# A minibinder at the isoleucine loop of a GntR family regulator

An isoleucine sits in a loop just past the end of a helix, a hydrophobic side chain with charged residues on either side. It belongs to the target, a putative GntR family transcriptional regulator from Actinomycetes.

Target sequence: MGYLSDSRTGMRPVFPRQSAVGYVLDDLRDAIEAGIIRVGDRLPSESSLAAQYSVSRSVIREVLRASAALGLTVTRTGRGTFVVGRRPHELVFGNYSAGDLLEVRPHIEVPAAGLAALRRTEEDLAHIQDLIERMDAETDLKVWNGLDVTFHLAIAEASKNPVFAEVIRSIRSAMSIQSAMVNEQSHGRRAEGDAEHRSIAAAIARGSAGEAEDAMRYHLDQVVEIVTRSLTVSSPSSDRISSG

Starting binder, 75 residues: DEEEREEFEWMLRMARRALRKIERGDLSPEEARRAKRRLRAKIRQMKKLYRRGDLEEAREVYRHIMREAKEALRR

Predicted complex (target, then binder):
Amino acid sequence: MGYLSDSRTGMRPVFPRQSAVGYVLDDLRDAIEAGIIRVGDRLPSESSLAAQYSVSRSVIREVLRASAALGLTVTRTGRGTFVVGRRPHELVFGNYSAGDLLEVRPHIEVPAAGLAALRRTEEDLAHIQDLIERMDAETDLKVWNGLDVTFHLAIAEASKNPVFAEVIRSIRSAMSIQSAMVNEQSHGRRAEGDAEHRSIAAAIARGSAGEAEDAMRYHLDQVVEIVTRSLTVSSPSSDRISSG
Amino acid sequence: DEEEREEFEWMLRMARRALRKIERGDLSPEEARRAKRRLRAKIRQMKKLYRRGDLEEAREVYRHIMREAKEALRR
């Protein structure tokens, strides 16, 4: 980006580190695409990769960040880096990882649910209830996943702060893919999700900001647990997330 | 030391997968045979280097294995 002048077509980017980072990234990508490194594999440590490629650990950290952005890998602190995708152009979540999405969603959707409880109109509530009924009746998981995303958008709209709705709209394709992954990864999750959606809607109908926030947080915590479990061999996670 | 053992096991696993991919690739039988002979020899060399404690040299052999395998599979 920088503050370089673009008044001429001959201006070049300043300070590209493309040769080292690009080379290592391309080499890893090629091995993944060739099927030599497979989805589910745990990569060597950063220090081992740095030694293997004769580059600094700083270069490897950049490579791993780029591979995660391309949807090829995910890094779990203390657990390592795992291959989750085969081709960069088939990114399941567009430009971000499942982890990126799950990190952000609670910071948007939990406050939005609280505001929705305080600010929703009767029309908003009728829309939310209609979505619940449509999800309850839907037998096609692909259609259900779209309704799921629409439900979250409807809550953001009911918050009456249009920035929440704009953010959810901008990531709606990624949310739909995540919803599909969750249902594919956990048998019986659809029914649990429906119950969670009903709890959120009920709290919003009652006008209780605290209950709406708690219900949305619980829902998103369940999504996190399922996605995290599917990306690791084992996850003895605690079921309780306490603020105090 | 455990990290080095895990790294070596990783390199060996990837090298063996590369060898199997060449066996199932689109190379002619003659080309595949020659590539397999070279890769098997390099895998033996990599294992010998590791057992002697020469991990850096084993890494260099691993890089050659992977480069050759990717070139062979590009067809």
């Amino acid at each position: 980006m920088g503050y370089l002048s673009d008044s001429r077509t001959g201006m070049r980017p300043v300070f590209p580190r493309q040769s080292a980072v690009g080379y290592v990234l391309d080499d890893l990508r090629d091995a993944i695409e060739a099927g030599i490194i497979r989805v589910g594999d745990r990569l060597p440590s950063e220090s081992s990769l740095a030694a293997q490629y004769s580059v600094s650990r700083s270069v490897i950290r950049e490579v791993l960040r780029a591979s995660a952005a391309l949807g090829l890998t995910v890094t779990r602190t203390g657990r390592g880096t795992f291959v989750v995708g085969r081709r960069p152009h088939e990114l399941v979540f567009g430009n971000y990882s499942a982890g990126d999405l799950l990190e952000v969603r609670p910071h948007i959707e939990v406050p939005a649910a609280g505001l929705a409880a305080l600010r929703r109109t009767e029309e908003d509530l009728a829309h939310i209830q209609d979505l619940i009924e449509r999800m309850d009746a839907e037998t096609d998981l692909k259609v259900w996943n779209g309704l799921d995303v629409t439900f979250h958008l409807a809550i953001a709209e009911a918050s009456k702060n249009p920035v929440f709705a704009e953010v959810i709209r901008s990531i709606r394709s990624a949310m739909s893919i995540q919803s599909a992954m969750v249902n594919e990864q956990s048998h019986g999750r659809r029914a649990e999700g429906d119950a969670e959606h009903r709890s959120i809607a009920a709290a919003i109908a009652r006008g209780s900001a605290g209950e709406a926030e708690d219900a949305m947080r619980y829902h998103l915590d369940q999504v996190v647990e399922i996605v995290t479990r599917s990306l690791t061999v084992s996850s003895p996670s605690s079921d309780r997330i306490s603020s105090g | 030391d455990e990290e080095e053992r895990e790294e070596f096991e990783w390199m060996l696993r990837m090298a063996r997968r590369a060898l199997r991919k060449i066996e199932r690739g689109d190379l002619s039988p003659e080309e595949a045979r020659r590539a397999k002979r070279r890769l098997r020899a390099k895998i033996r060399q990599m294992k010998k280097l590791y057992r002697r404690g020469d991990l850096e040299e084993a890494r260099e052999v691993y890089r050659h294995i992977m480069r050759e395998a990717k070139e062979a599979l590009r067809r």

All structures and outcomes here come from computational prediction of the interface, not from measurement.

That isoleucine is target I36. The binder's helix 1 runs from target S45 and S48 to the I36 loop, while helix 3 stretches from target A51 and Q52 to D27 and D30. Each round makes replacements in the incumbent, the best design so far.

## Around target I36 and Q52

Round 1 tries A18→F/R63→F. Binder A18, in helix 1, rests against target I36, and R63, in helix 3, hydrogen-bonds to the target Q52 backbone. The pair leaves predicted affinity about as is, and the starting design stays. F18 only grazes I36, while F63 lies against target Q52 and Y53. New packing may offset the lost hydrogen bond.

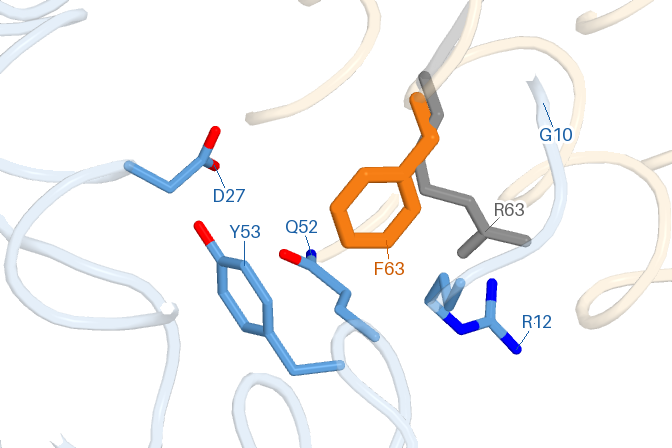
R63→F near target Q52 and Y53, with the old side chain gray, the new one orange and target residues blue. Each close-up shows one of several predicted models, with close polar atoms joined by dashes; the text goes by what most predictions agree on, which may be fewer bonds.

Round 2 makes K21→L/R67→H. Binder K21 hydrogen-bonds to the target A34 backbone, and R67 has no stable contact. In silico, affinity improves over the incumbent, and both replacements carry forward. L21 settles against target G35 and I36, while H67 stays clear. Binder L73 also reaches I36, and R74 forms a salt bridge with target D30. Leucine plausibly suits this nonpolar patch, though neither replacement is tested alone.

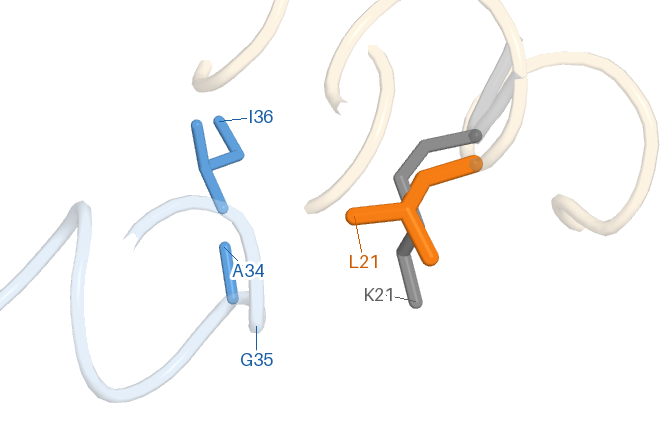
K21→L beside target A34, G35 and I36.

Round 3 puts E56→K/K70→P into helix 3. Binder E56 brushes target A51 and S54. K70 makes a salt bridge and a backbone hydrogen bond with target D27 and leans on D30 and A31. Modelled association is disfavored relative to the incumbent. K56 finds no steady partner, and P70 touches target D30, A34 and I36 but not D27. Proline, lacking a backbone NH, may disturb the helix, and the charge reversal could also contribute.

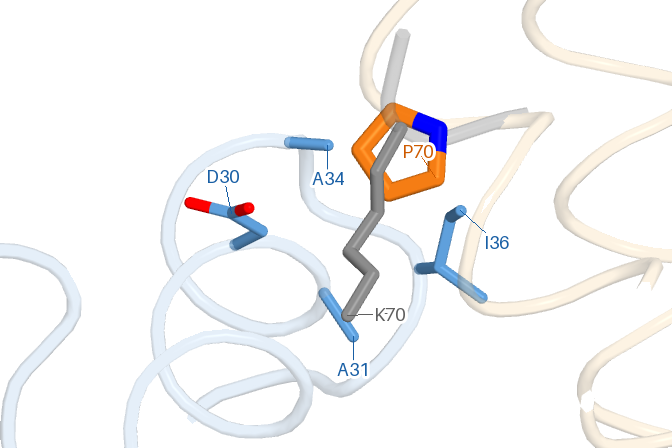
K70→P with target D30, A31, A34 and I36.

Round 4 tests M66→I/A69→M, where binder M66 presses against target I36 and A69 just skims it. Predicted affinity is compromised. Both new side chains make only glancing contact with I36, suggesting that branched isoleucine lacks the reach of methionine at 66 and that extra length at 69 does not compensate.

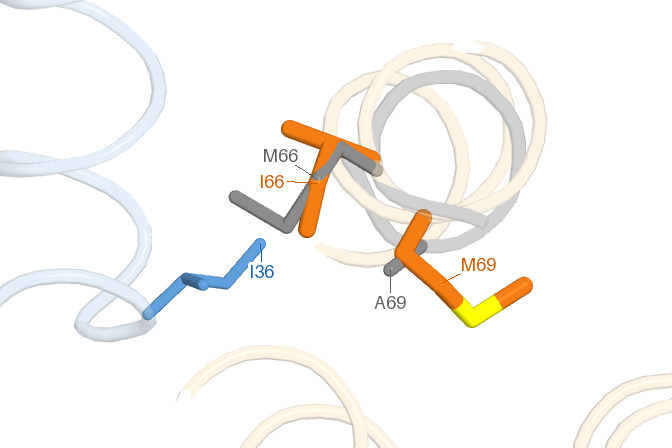
M66→I/A69→M around target I36.

Round 5 brings L21→V/A69→N. Binder L21 covers target G35 and I36, with A69 at the fringe of I36. This variant is predicted to bind more weakly than the incumbent. V21 keeps I36 but loses G35, N69 stays marginal, and binder A18 slips off I36. A shorter side chain and a polar amide may both serve this patch poorly.

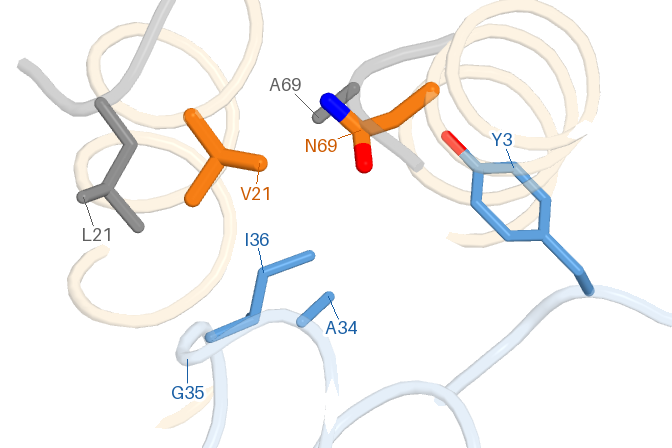
L21→V/A69→N near target A34, G35 and I36.

Round 6 is R59→Y alone, at a helix 3 position lying against target A51 and Q52. The replacement weakens predicted affinity. Y59 keeps the same partners, but the pose shifts and binder E7 loses its hydrogen bond and packing with Q52. The cost may therefore arise on the neighboring helix.

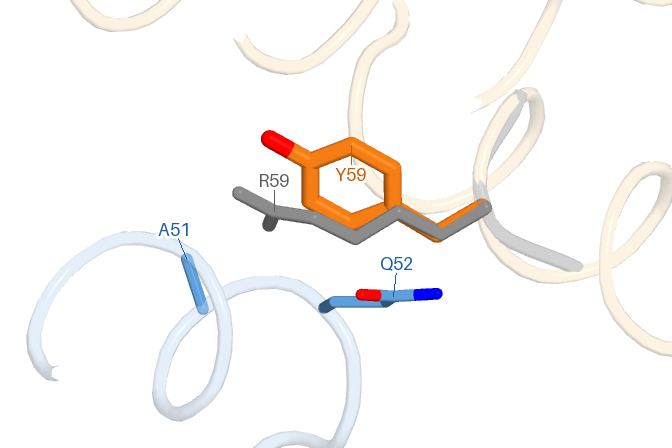
R59→Y beside target A51 and Q52.

Round 7 combines A18→D/K70→P. Binder A18 contacts target I36, and K70 engages target D27, D30 and A31. In silico, affinity declines sharply relative to the incumbent. No reliable pose emerges, so contacts cannot explain the drop. A carboxylate against isoleucine and a proline within a helix are both plausible causes.

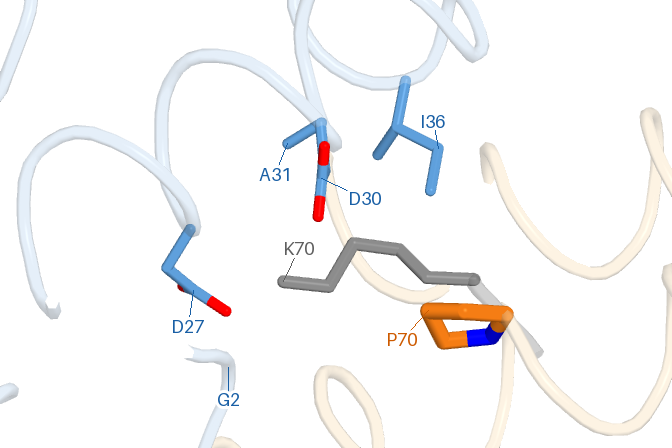
K70→P laid onto the incumbent's pose, near target D27, D30, A31 and I36.

## The target's serine cluster and acidic helix

Round 8 tries E7→H/R59→Y. Binder E7, in helix 1, hydrogen-bonds to target S48 and Q52, and R59 lies along target A51 and Q52. For this binder, computed association is favored over the incumbent, and both replacements are kept. H7 nestles against target P44, S48 and Q52 and hydrogen-bonds to Q52, while Y59 retains the contacts of R59. Binder E3 gains a hydrogen bond to S48, W10 bonds to the target R42 backbone, and Y62 meets Q52. Since R59→Y alone is unfavorable, histidine appears to make the difference, perhaps because its ring offers both packing and hydrogen bonding.

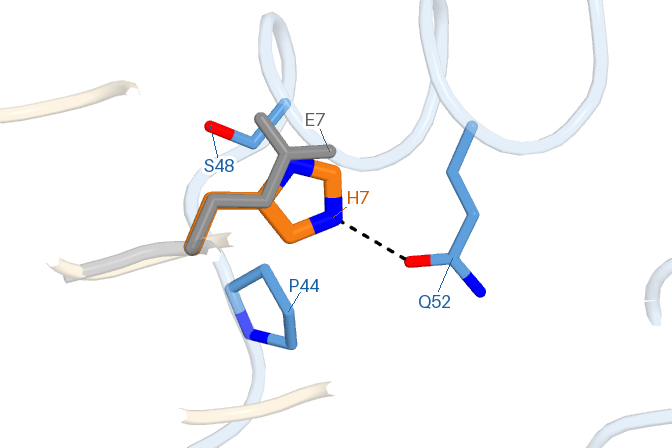
E7→H with target P44, S48 and Q52.

Round 9 places E3→H/M11→H in helix 1. Binder E3 hydrogen-bonds to target S45, S47 and S48, and binder M11 touches target Q52. Predicted affinity is severely compromised. H3 holds no lasting contact. H11 hydrogen-bonds to Q52, but binder H7 loses its own bond there and Y59 leaves A51 and Q52. Losing the serines and rearranging around Q52 could both be costly.

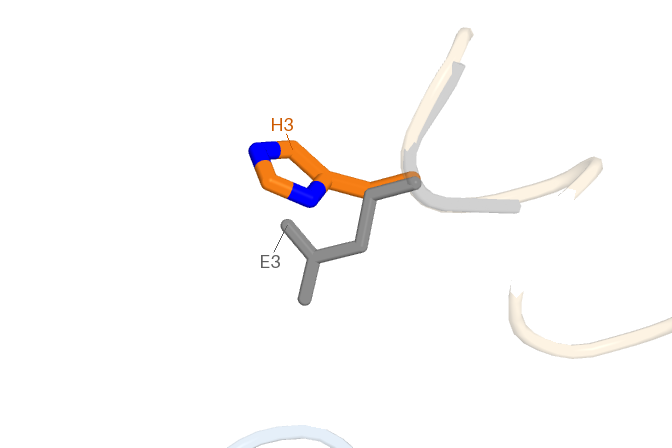
E3→H, with no target residue near enough to be drawn.

Round 10 makes Y62→F/K70→R. Binder Y62 rests on target Q52, and K70 spans target D27, D30 and A31. Binding is expected to be on par with the incumbent, which stays. F62 still meets Q52, and R70 preserves the D27 salt bridge and D30 contact. The tyrosine hydroxyl seems dispensable in this pairing.

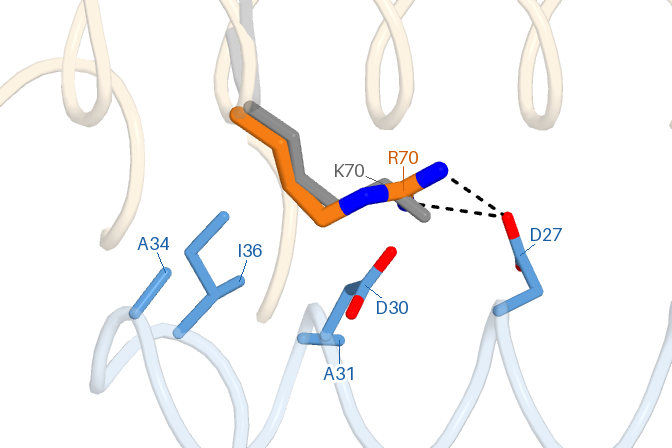
K70→R near target D27, D30 and A31.

Round 11 tests H7→D/L73→K. Binder H7 sits among target P44, S48 and Q52, and L73, late in helix 3, touches target I36. The pair greatly weakens predicted affinity. D7 holds only S48, and K73 lies against target A34 instead of I36. Packing is lost at both ends of the interface, which probably accounts for the decline.

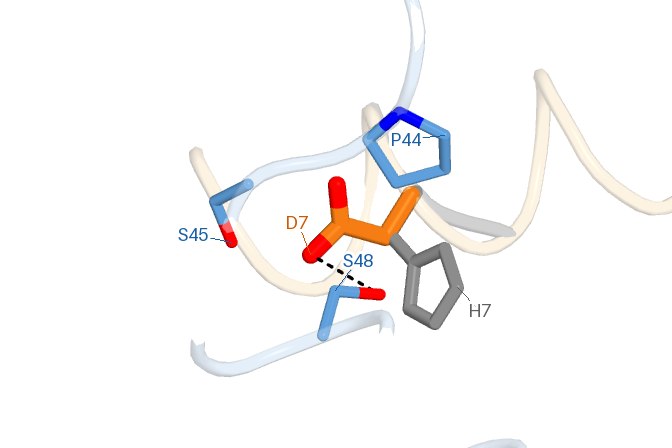
H7→D beside target P44, S45 and S48.

Round 12 introduces E3→D/A18→E, changing the binder's contacts with the target serines and with I36, respectively. In silico, affinity falls far below the incumbent's. The complex is too uncertain for contacts to be read. Aspartate may be too short at 3, and, as in round 7, an acid at 18 would face a hydrophobic side chain.

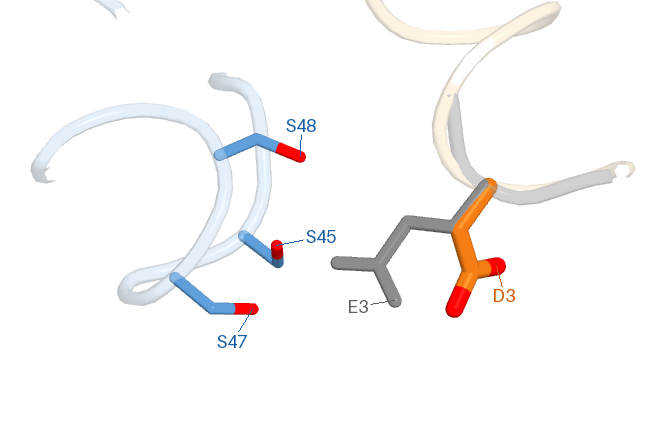
E3→D laid onto the incumbent's pose, with target S45, S47 and S48.

## Between target D30 and the I36 loop

Round 13 tries A69→I/R74→Y. Binder A69 grazes target I36, and R74 forms a salt bridge with target D30. Modelled association is disfavored relative to the incumbent. The pose shifts, with Y74 lying on D30 and bonding to its backbone, I69 making no steady contact, and binder L73 leaving I36. Bulk at 69 or the lost charge at 74 may be responsible.

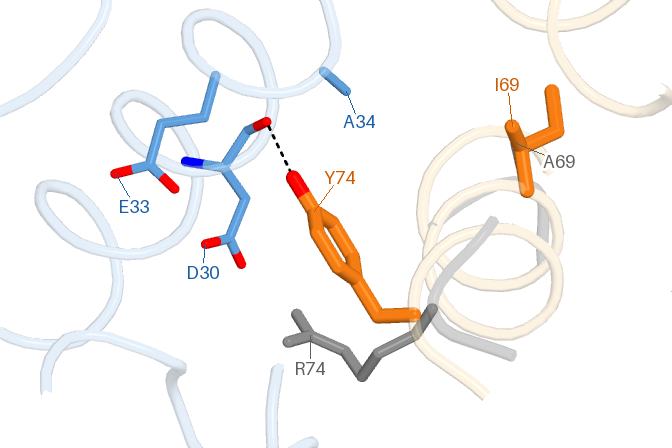
A69→I/R74→Y near target D30, E33 and A34.

Round 14 makes R17→K/L73→Q. Binder R17 hydrogen-bonds to the target I36 backbone, pairs with target D41 and lies against the like-charged target R38, while L73 contacts I36. Predicted affinity is heavily compromised. In a shifted pose, K17 touches I36 and stays near R38 without the hydrogen bond or salt bridge, and Q73 scarcely reaches target A34. Lysine seems to keep the repulsion without arginine's compensating bonds, though losing the leucine may matter too.

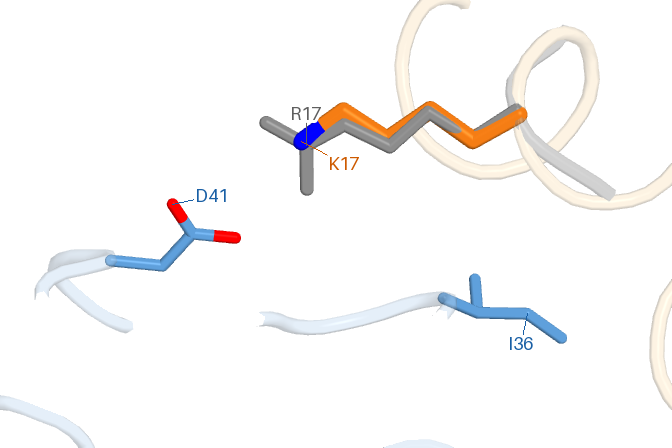
R17→K with target I36 and D41.

Round 15 is A69→L alone, at the edge of target I36. The variant is expected to bind more weakly than the incumbent. L69 also only brushes I36, so the contacts offer no explanation. Every variant so far that enlarges this alanine fares worse, hinting that the binder has little room there.

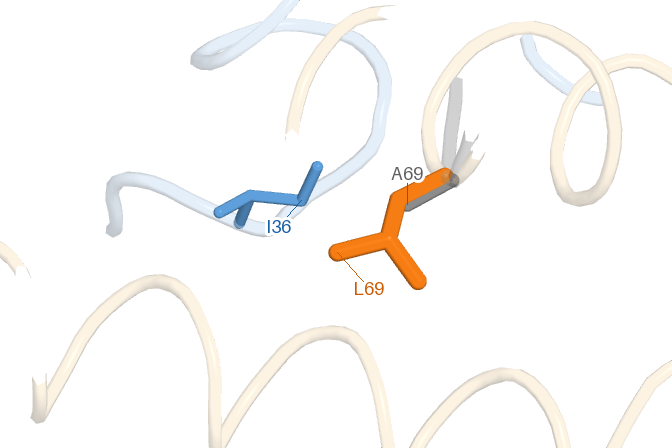
A69→L beside target I36.

Round 16 combines E3→I/A69→Q. Binder E3 bonds to the target serines, and A69 skims target I36. The pair weakens predicted affinity. I3 merely grazes target S48, and Q69 remains peripheral. Isoleucine's side chain cannot accept hydrogen bonds from serine, which likely adds to any cost at 69.

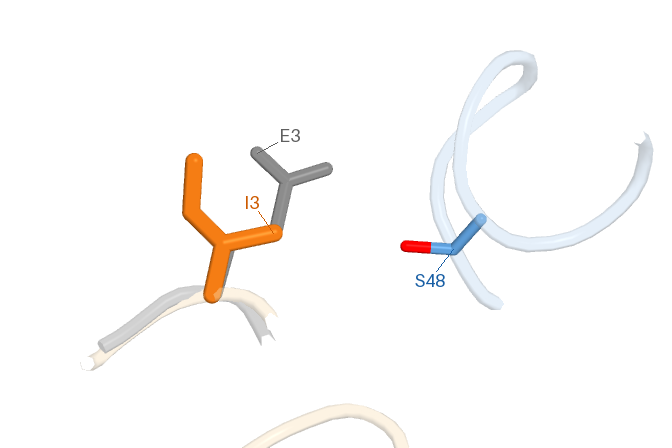
E3→I near target S48.

Round 17 tests K70→V, replacing the lysine that bonds to target D27 and leans on D30 and A31. In silico, affinity improves over the incumbent, and V70 carries forward. Valine keeps only the D30 contact, while binder R63 gains packing against target Y53. The contacts explain this only partly. The D27 salt bridge may be worth little once the cost of desolvating and ordering a lysine is paid.

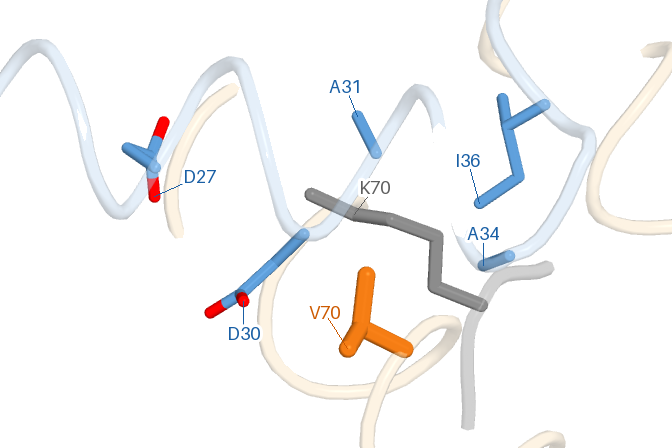
K70→V with target D27, D30, A31, A34 and I36.

Round 18 makes L73→R, where the binder's leucine rests on target I36. Computed association is on par with the incumbent, so L73 stays. R73 lies against target A34 and hydrogen-bonds to its backbone, but approaches the like-charged target R86. These gains and losses may cancel.

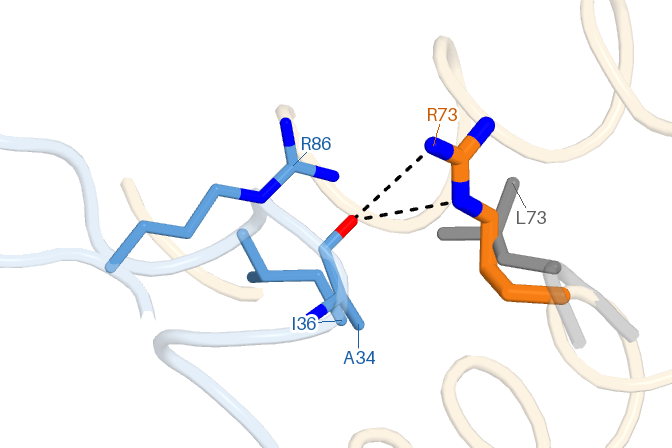
L73→R near target A34, I36 and R86.

## The interface as a whole

The best design is the incumbent from round 17, carrying E7→H/K21→L/R59→Y/R67→H/K70→V. It is predicted to bind far better than the start, with a confidently modelled interface.

Final sequence: DEEEREHFEWMLRMARRALRLIERGDLSPEEARRAKRRLRAKIRQMKKLYRRGDLEEAYEVYRHIMHEAVEALRR

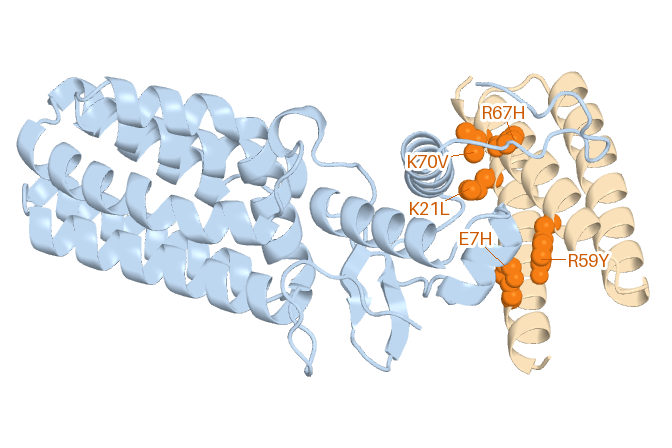
The final complex, with the target pale blue, the binder pale orange and side chains that differ from the start as orange spheres.

The predictions favor a nonpolar surround for target I36, supplied by binder M14, A18, L21, M66 and L73, with W10 against target I37 and P44. W10 and M14 are never replaced, so their importance is inferred from contacts alone. Position 73 also tolerates arginine.

Around that center, the predictions favor glutamate at binder position 3 for the target serines, and histidine at 7, alongside tyrosine at 59, for the surface from target P44 to Q52. Arginines at 17 and 74 pair with target D41 and D30, though neither is tested alone. At 70, valine is preferred to lysine despite the lost salt bridge.

The clearest thing to avoid is enlarging binder A69, along with installing Y59 while E7 remains. Paired replacements also argue against acids at 18, proline at 70, aspartate at 7, shorter branched side chains at 21 and 66, and giving up E3 or R17.